Editing a nanobody against a Castellaniella ferredoxin

The target is a ferredoxin from an unclassified Castellaniella, and its sequence may represent just one domain of the protein. The site spans helices, strands and loops, mixing greasy side chains with charged ones.

Target sequence: MYIILTSKPGVYSATIRIGGTPIETYQYLFYGRCKAVFSLVRIDADIKIDIVEDTPPHIRNVVSSKFLDHFDTLDEARAELNHLVHFGGLDAVLQRCEPSGAVA

The binder is a 126-residue nanobody that starts as: QVQLVESGGGLVQPGGSLRLSCAASGSDFSRKDMGWYRQAPGKQRELVAHISYRGRPAYADSVKGRFTISRDNAKNTVYLQMNSLKPEDTAVYYCNEREPGFIAPPPDSGGGYTSWGQGTQVTVSS

Computed backbone of the complex, before any changes:
Amino acid sequence: MYIILTSKPGVYSATIRIGGTPIETYQYLFYGRCKAVFSLVRIDADIKIDIVEDTPPHIRNVVSSKFLDHFDTLDEARAELNHLVHFGGLDAVLQRCEPSGAVA
Amino acid sequence: QVQLVESGGGLVQPGGSLRLSCAASGSDFSRKDMGWYRQAPGKQRELVAHISYRGRPAYADSVKGRFTISRDNAKNTVYLQMNSLKPEDTAVYYCNEREPGFIAPPPDSGGGYTSWGQGTQVTVSS
């Protein structure tokens, strides 16, 4: 099954420690500025996700992936990502990039 | 801008039921993910139930099978049906609204921003 991890540069980073395999990563660009990073992650069971705020004091939260939407196929996860981008209007661009660490 | 108003709390005996409501205004409710959190005395606030803008529910293990989250987009309202209540369920219950696909906690780390209502007290006592 698949989940979508979201990080927002300058705001917070979402990372996983174990149990997930990043498959595809996208930058969400709005007028050339990266507003979000989306990672499509394959999981076999629910995992813990670290959410760390980018500004001091860098508050850390742990959230279970059970509270995210799960997708049976990669194509369903891709379709959801396109839907989320359309909330932002026509000037948004998804650009595929290499999976990277949590730091933007 | 966004306002969340919880209601439906009260005093109930063990095994009883309550239905919480949260009316939202100031946002496009149909495009938001909604959640119920609770905070018991001396404990940290915990996520109890979540419902996505698509209507997919998820629950903490401690309430799964007893609590049901639902939403009514026509009324801008999210509900928490709580059955088979236990003394351990005693807490202040808060609803929360967030952008879909974002799992980050509210960005209010000490600012004048509120993503929470005042809460509604649930007390389960014999």

Every structure and binding effect here is predicted from modelled interfaces; none is measured. Numbering runs sequentially along each chain, without an antibody scheme.

At the start, the binder's CDR2 and nearby framework meet target K66 to D69 and the helix bearing E80, H83 and F87. CDR3 reaches from that helix to the target's strands. Each step edits the binder's best design so far, the incumbent, and is compared with it.

Step 1. In CDR2, A58 rests against target F67. What does A58->G do?

Result: The edit is predicted to weaken binding, and the variant has no reliable pose. Losing the methyl group probably removes a small hydrophobic contact and loosens the backbone.

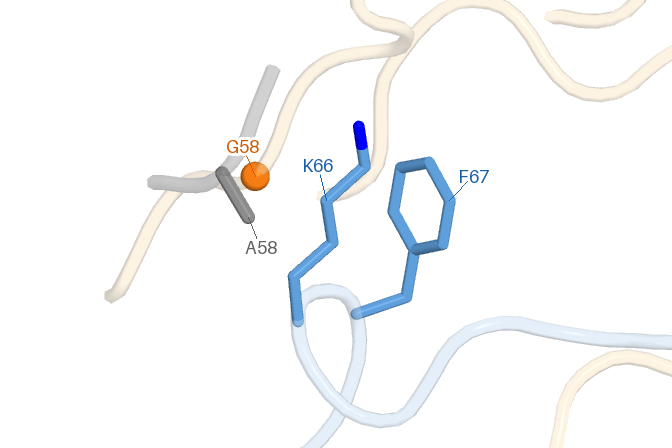
A58->G near target K66 and F67, with the old side chain gray, the new one orange and target residues blue. Only one of the repeated predictions is pictured each time, with dashes for its possible hydrogen bonds; only those that persist from model to model count as bonds in the text.

Step 2. S109, in CDR3, has no steady contact with the target. How does S109->V fare?

Result: Predicted affinity is about the same, so serine stays. The valine only grazes target E53, and binder Y113 gains contact with target Y12, neither to evident benefit.

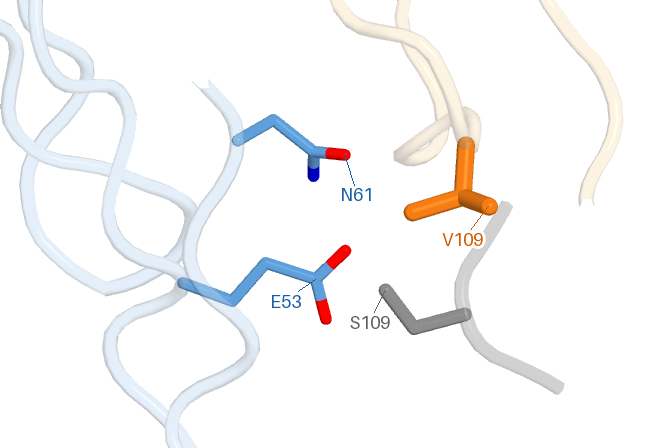
S109->V beside target E53 and N61.

Step 3. In CDR3, F102 lies against target T6 and Y12, and P105 against target N61. What follows from F102->M/P105->D?

Result: The pair scores below the incumbent, with no dependable placement. Losing the aromatic ring or swapping a rigid proline for a charge could each be responsible.

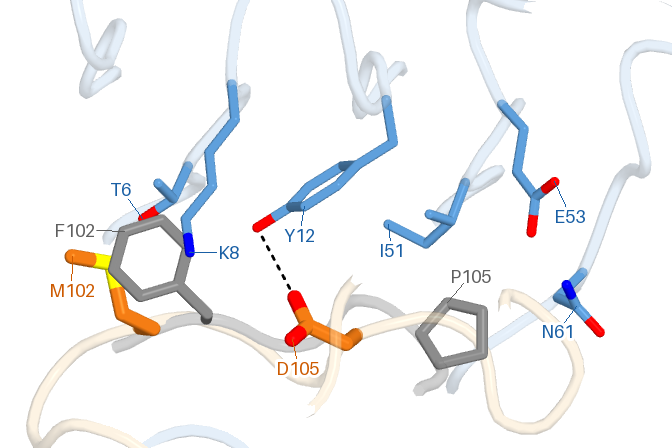
F102->M/P105->D among target T6, Y12 and N61.

Step 4. CDR2's Y53 hydrogen-bonds to target E80 and H83 and lies against both, as well as F87. What happens with Y53->F?

Result: Predicted affinity is lower, and the pose is uncertain. Phenylalanine keeps the ring and lacks only the hydroxyl, which suggests that tyrosine's hydrogen bonding matters here.

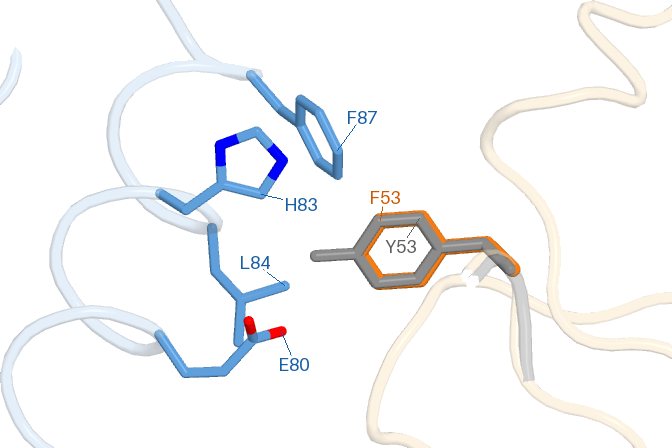
Y53->F with target E80, H83, L84 and F87.

Step 5. Next to Y53 and its helix contacts, binder S52 brushes target D69. What about S52->G/Y53->F?

Result: This combination is predicted to diminish binding and yields no trustworthy pose. Y53->F is unfavorable alone, so little can be said of the glycine except that it offers no rescue.

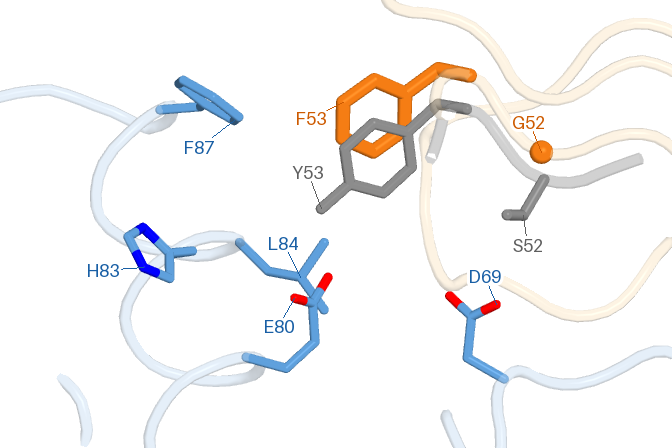
S52->G/Y53->F near target D69, E80 and H83.

Step 6. With S52 at the edge of target D69 and F102 against target T6 and Y12, how does S52->K/F102->P compare?

Result: It scores far below the incumbent and cannot be placed with confidence. Proline removes the aromatic ring and constrains CDR3, while lysine may be too long for its spot despite the nearby acid. Their effects cannot be separated.

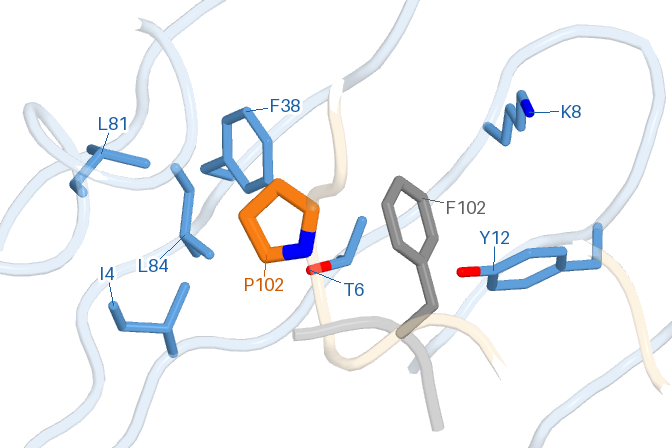
F102->P, one edit of the pair, near target T6, K8 and Y12.

Step 7. S52 skims target D69, while R98 in CDR3 makes no lasting target contact. What does S52->D/R98->L bring?

Result: The edits are predicted to weaken binding, with no settled pose. The aspartate may repel target D69, or the arginine may have been supporting the binder's own loop.

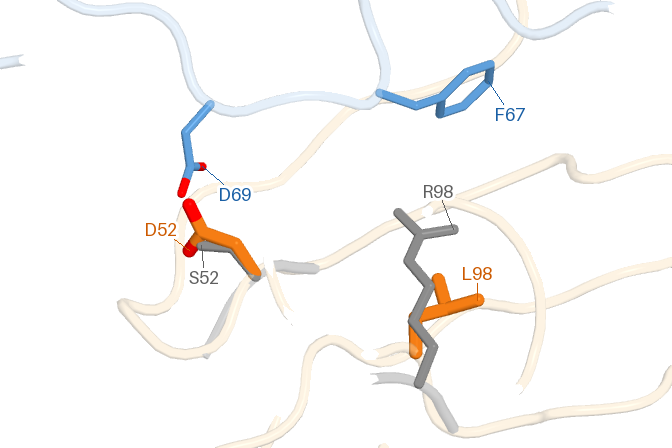
S52->D/R98->L with target F67 and D69.

Step 8. R54, in CDR2, forms a salt bridge with target E80. What is the effect of R54->V?

Result: Predicted affinity is much lower, and no convincing pose emerges. Valine has neither the charge nor the reach to pair with E80, so the salt bridge looks like an anchor.

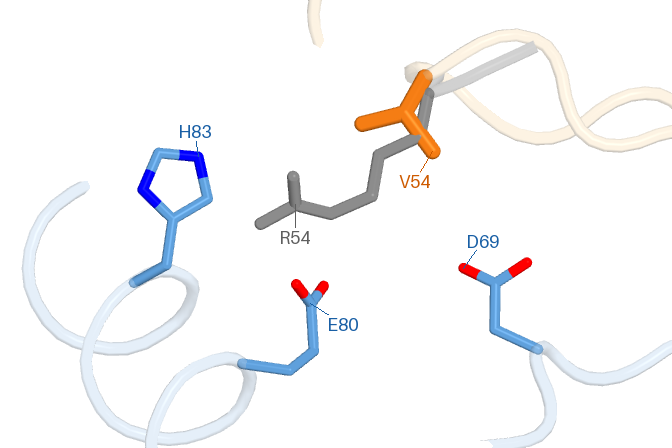
R54->V near target D69, E80 and H83.

Step 9. S52 lightly touches target D69, and CDR3's D108 has no stable partner on the target. How does S52->N/D108->Y do?

Result: The pair is predicted to strengthen binding and becomes the incumbent. N52 hydrogen-bonds to target D69 and Y108 grazes target E53, although binder R56 loses its bond to the backbone of target K66. A neutral amide suits an acidic partner, and removing a negative charge near E53 may also help. Neither edit is tested alone.

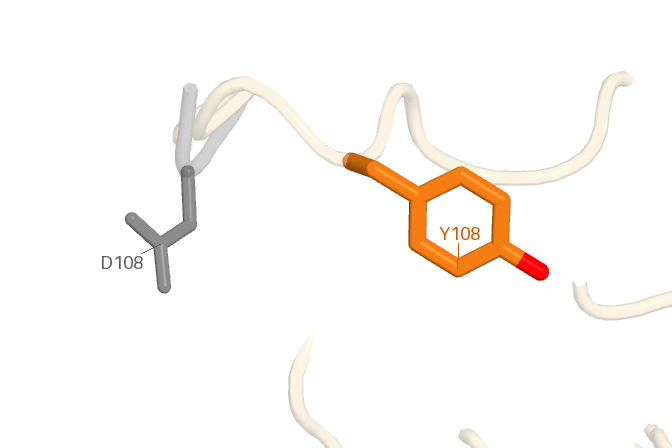
D108->Y, one edit of the pair, with no target residue close enough to be drawn.

Step 10. CDR3's I103 now leans on target L68. What does I103->V change?

Result: The variant scores level with the incumbent and is set aside. Valine contacts target I51, V63 and L68, while binder F102 loses target Y12. This hydrophobic patch seems to accept either branched side chain.

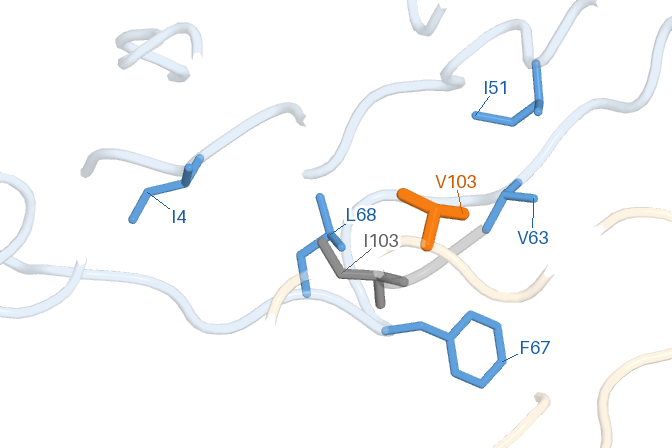
I103->V among target I51, V63 and L68.

Step 11. In the incumbent, Y53 hydrogen-bonds to target E80 and H83 and rests on H83 and F87, while S109 hydrogen-bonds to target E53. What comes of Y53->V/S109->A?

Result: The edits are predicted to diminish binding sharply. Neither new residue holds a steady target contact, and binder F102 loses target Y12. Given steps 2 and 4, the missing tyrosine is the likelier cause, though both edits remove hydrogen bonds.

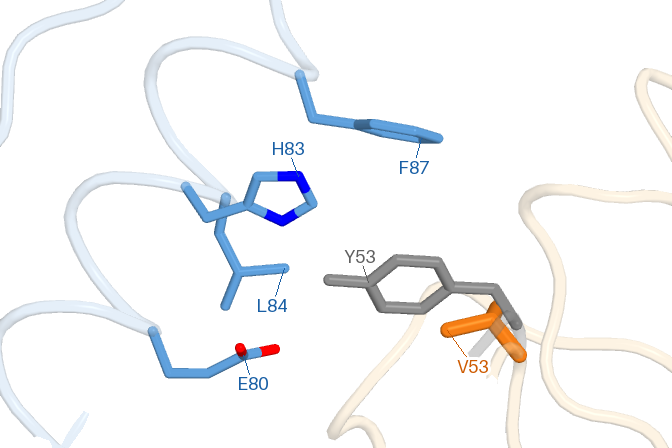
Y53->V, one edit of the pair, with target E80, H83 and F87.

Step 12. G101, in CDR3, makes a backbone hydrogen bond to target T6. What does G101->L do?

Result: Leucine is predicted to boost binding and is carried forward. It keeps the backbone bond and nestles among target F38, L81, L84 and V85, apparently filling a hydrophobic pocket that glycine leaves empty. The gain comes even though binder Y53 loses target H83 and binder P100 loses target F87.

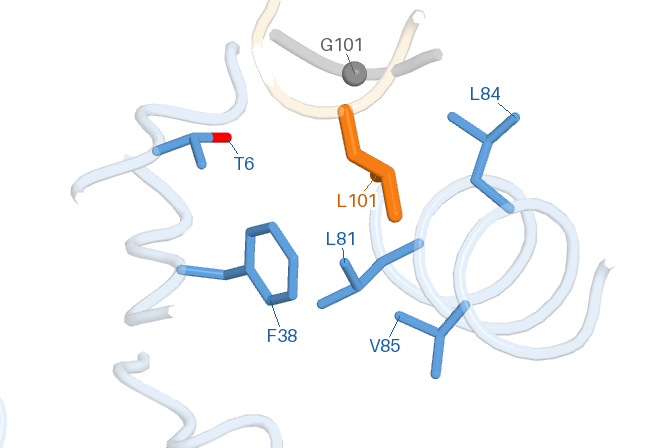
G101->L with target T6, F38, L81, L84 and V85.

Step 13. R54 pairs with target E80, and CDR3's P106 sits against target I51 and N61. How does R54->H/P106->F fare?

Result: Predicted affinity is lower. H54 only just reaches E80, while F106 contacts target Y12 and I51. Histidine is shorter than arginine and mostly uncharged, so the lost salt bridge is a plausible cause, in line with step 8. The phenylalanine may also play a part.

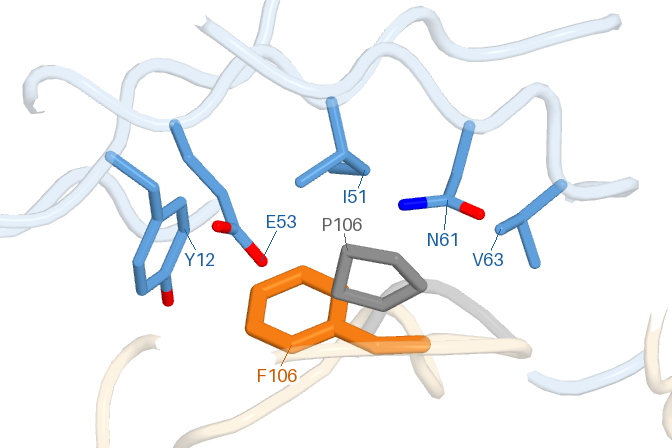
P106->F, one edit of the pair, near target Y12, I51 and N61.

Step 14. A104, in CDR3, makes glancing contact with target I51 and V63. What happens with A104->G?

Result: Predicted binding is essentially unchanged, and alanine stays. Glycine still brushes I51, while binder P105 gains target E53 and binder P106 loses I51. The methyl group seems to contribute little.

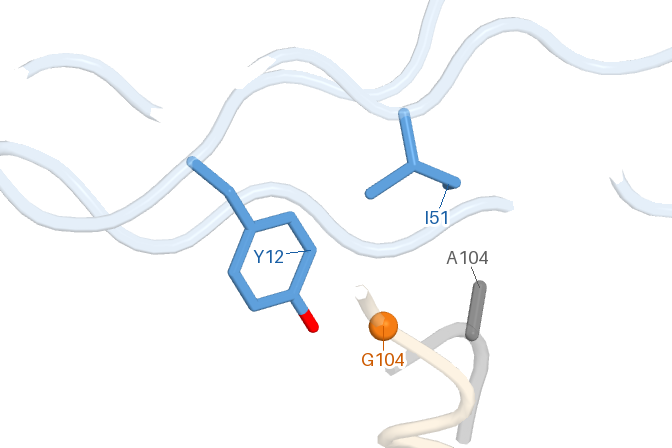
A104->G beside target Y12 and I51.

Step 15. The backbone of CDR2's Y59 hydrogen-bonds to target K66, and CDR3's G111 has no regular target contact. What about Y59->F/G111->L?

Result: The pair scores about even with the incumbent and is not kept. F59 retains the bond, as expected for one that needs no hydroxyl. L111 lies against target E53, a charged and probably unrewarding partner for leucine, and binder P106 loses target I51.

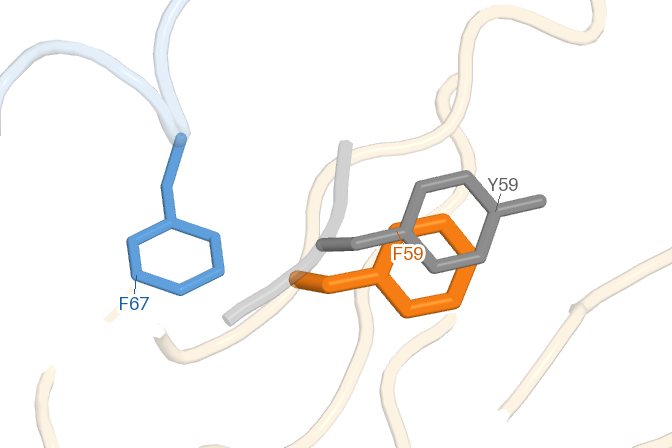
Y59->F, one edit of the pair, near target F67.

Step 16. In CDR3, P106 contacts target I51 and N61, and Y113 contacts target V11 and Y12. What does P106->A/Y113->N do?

Result: Predicted affinity holds roughly steady, leaving the incumbent in place. A106 skims target E53 and N61, and N113 hydrogen-bonds to target K8. The new polar contact may offset the lost packing.

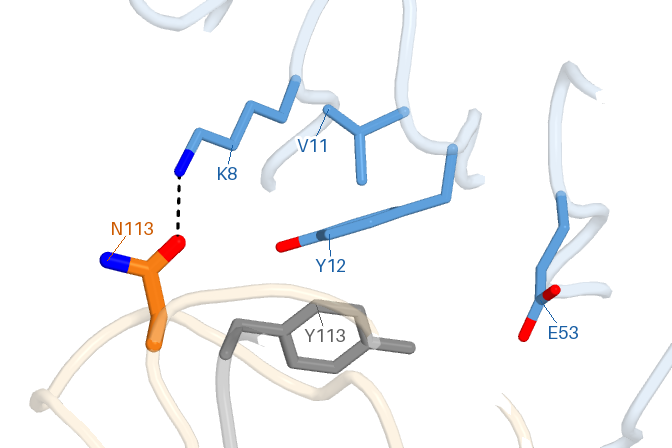
Y113->N, one edit of the pair, with target K8, V11 and Y12.

Step 17. Also in CDR3, E99 has no persistent target contact, and P107 rests on target N61. How does E99->M/P107->G compare?

Result: It scores above the incumbent and replaces it. M99 still has no steady partner, but the backbone of G107 hydrogen-bonds to target E53. Binder I103 and P105 gain target Y12, P100 regains target F87, and P106 loses target I51. Glycine offers flexibility and a backbone NH that proline lacks, which may let the loop settle, though removing the charge at 99 could also contribute.

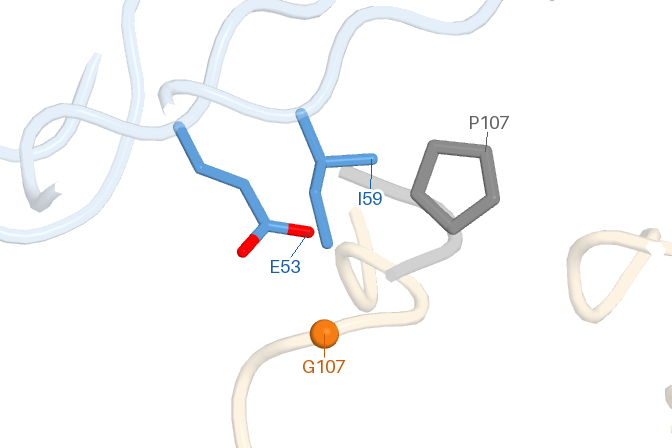
P107->G, one edit of the pair, near target E53 and I59.

Step 18. CDR2's H50 lies against target F67, and F102 now against target T6, K8 and A36. What follows from H50->W/F102->Q?

Result: These edits are predicted to weaken binding and are dropped. W50 still meets F67, but Q102 keeps only T6. Binder I103 trades target Y12 for I49 and L68, and binder R56 loses its bond to the F67 backbone, while binder R31 gains one to the backbone of target F87. The lost phenylalanine ring or the bulk of tryptophan may unsettle the fit.

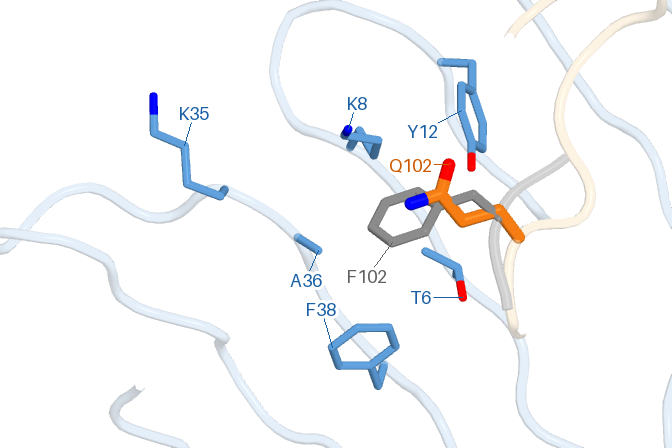
F102->Q, one edit of the pair, with target T6, K8 and A36.

Step 19. Y53 hydrogen-bonds to target E80 and lies against L84 and F87, while Y108 touches target V11. What is the effect of Y53->H/Y108->F?

Result: Predicted affinity is far lower, so the incumbent stands. H53 makes only faint contact with E80, whereas F108 keeps V11 and adds target E53. Binder P105 gains target I51, but binder R56, P100 and I103 all lose contacts. Histidine is probably too short to do tyrosine's job, though this pair does not isolate it.

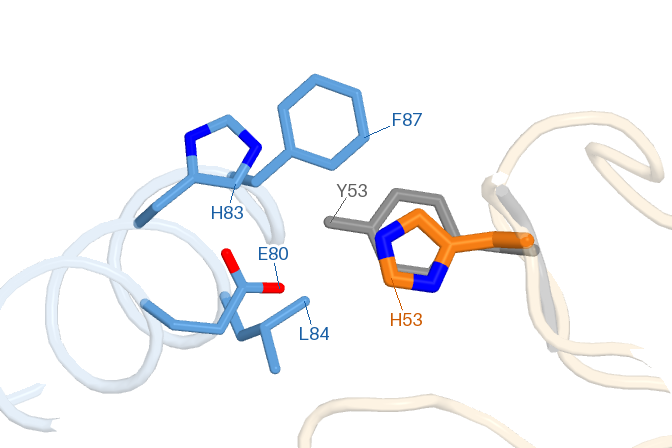
Y53->H, one edit of the pair, with target E80, L84 and F87.

The best design overall comes from step 17 and carries S52->N/E99->M/G101->L/P107->G/D108->Y. Its predicted affinity is far higher than that of the starting design, and its interface is modelled with confidence.

Final sequence: QVQLVESGGGLVQPGGSLRLSCAASGSDFSRKDMGWYRQAPGKQRELVAHINYRGRPAYADSVKGRFTISRDNAKNTVYLQMNSLKPEDTAVYYCNERMPLFIAPPGYSGGGYTSWGQGTQVTVSS

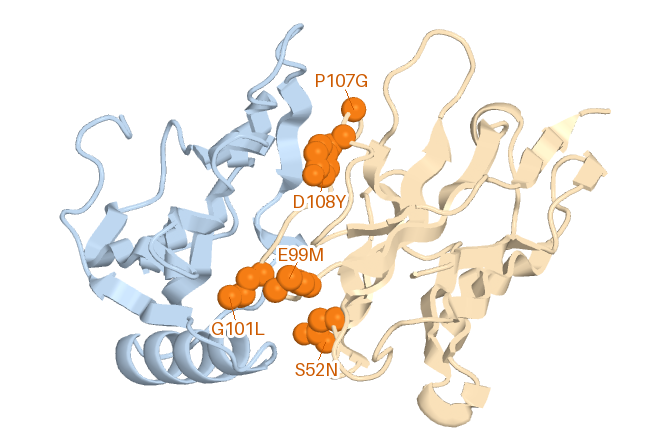
The final complex, with the target pale blue, the binder pale orange and side chains that differ from the start as orange spheres.

For this target, the predictions favor a CDR2 that serves the acidic residues: tyrosine at 53 to hydrogen-bond to target E80 and cover L84 and F87, and arginine at 54 to pair with E80. They also favor alanine over glycine at 58, against target F67. A neutral asparagine at 52 appears to suit target D69, though its support comes from a paired edit.

In CDR3, the clearest predicted gain is a hydrophobic leucine at 101, filling the pocket by target F38 and L84 while its backbone bonds to T6. Paired edits point more tentatively to phenylalanine at 102, a flexible glycine at 107 near target E53, and uncharged residues at 99 and 108. Positions 103, 104 and 109 tolerate the modest changes tried.

The predictions argue against removing the hydroxyl or ring at binder position 53, or replacing the long positive side chain at 54. Glycine or a charge at 52 and a non-aromatic residue at 102 also call for caution, since they appear only in pairs predicted to weaken binding.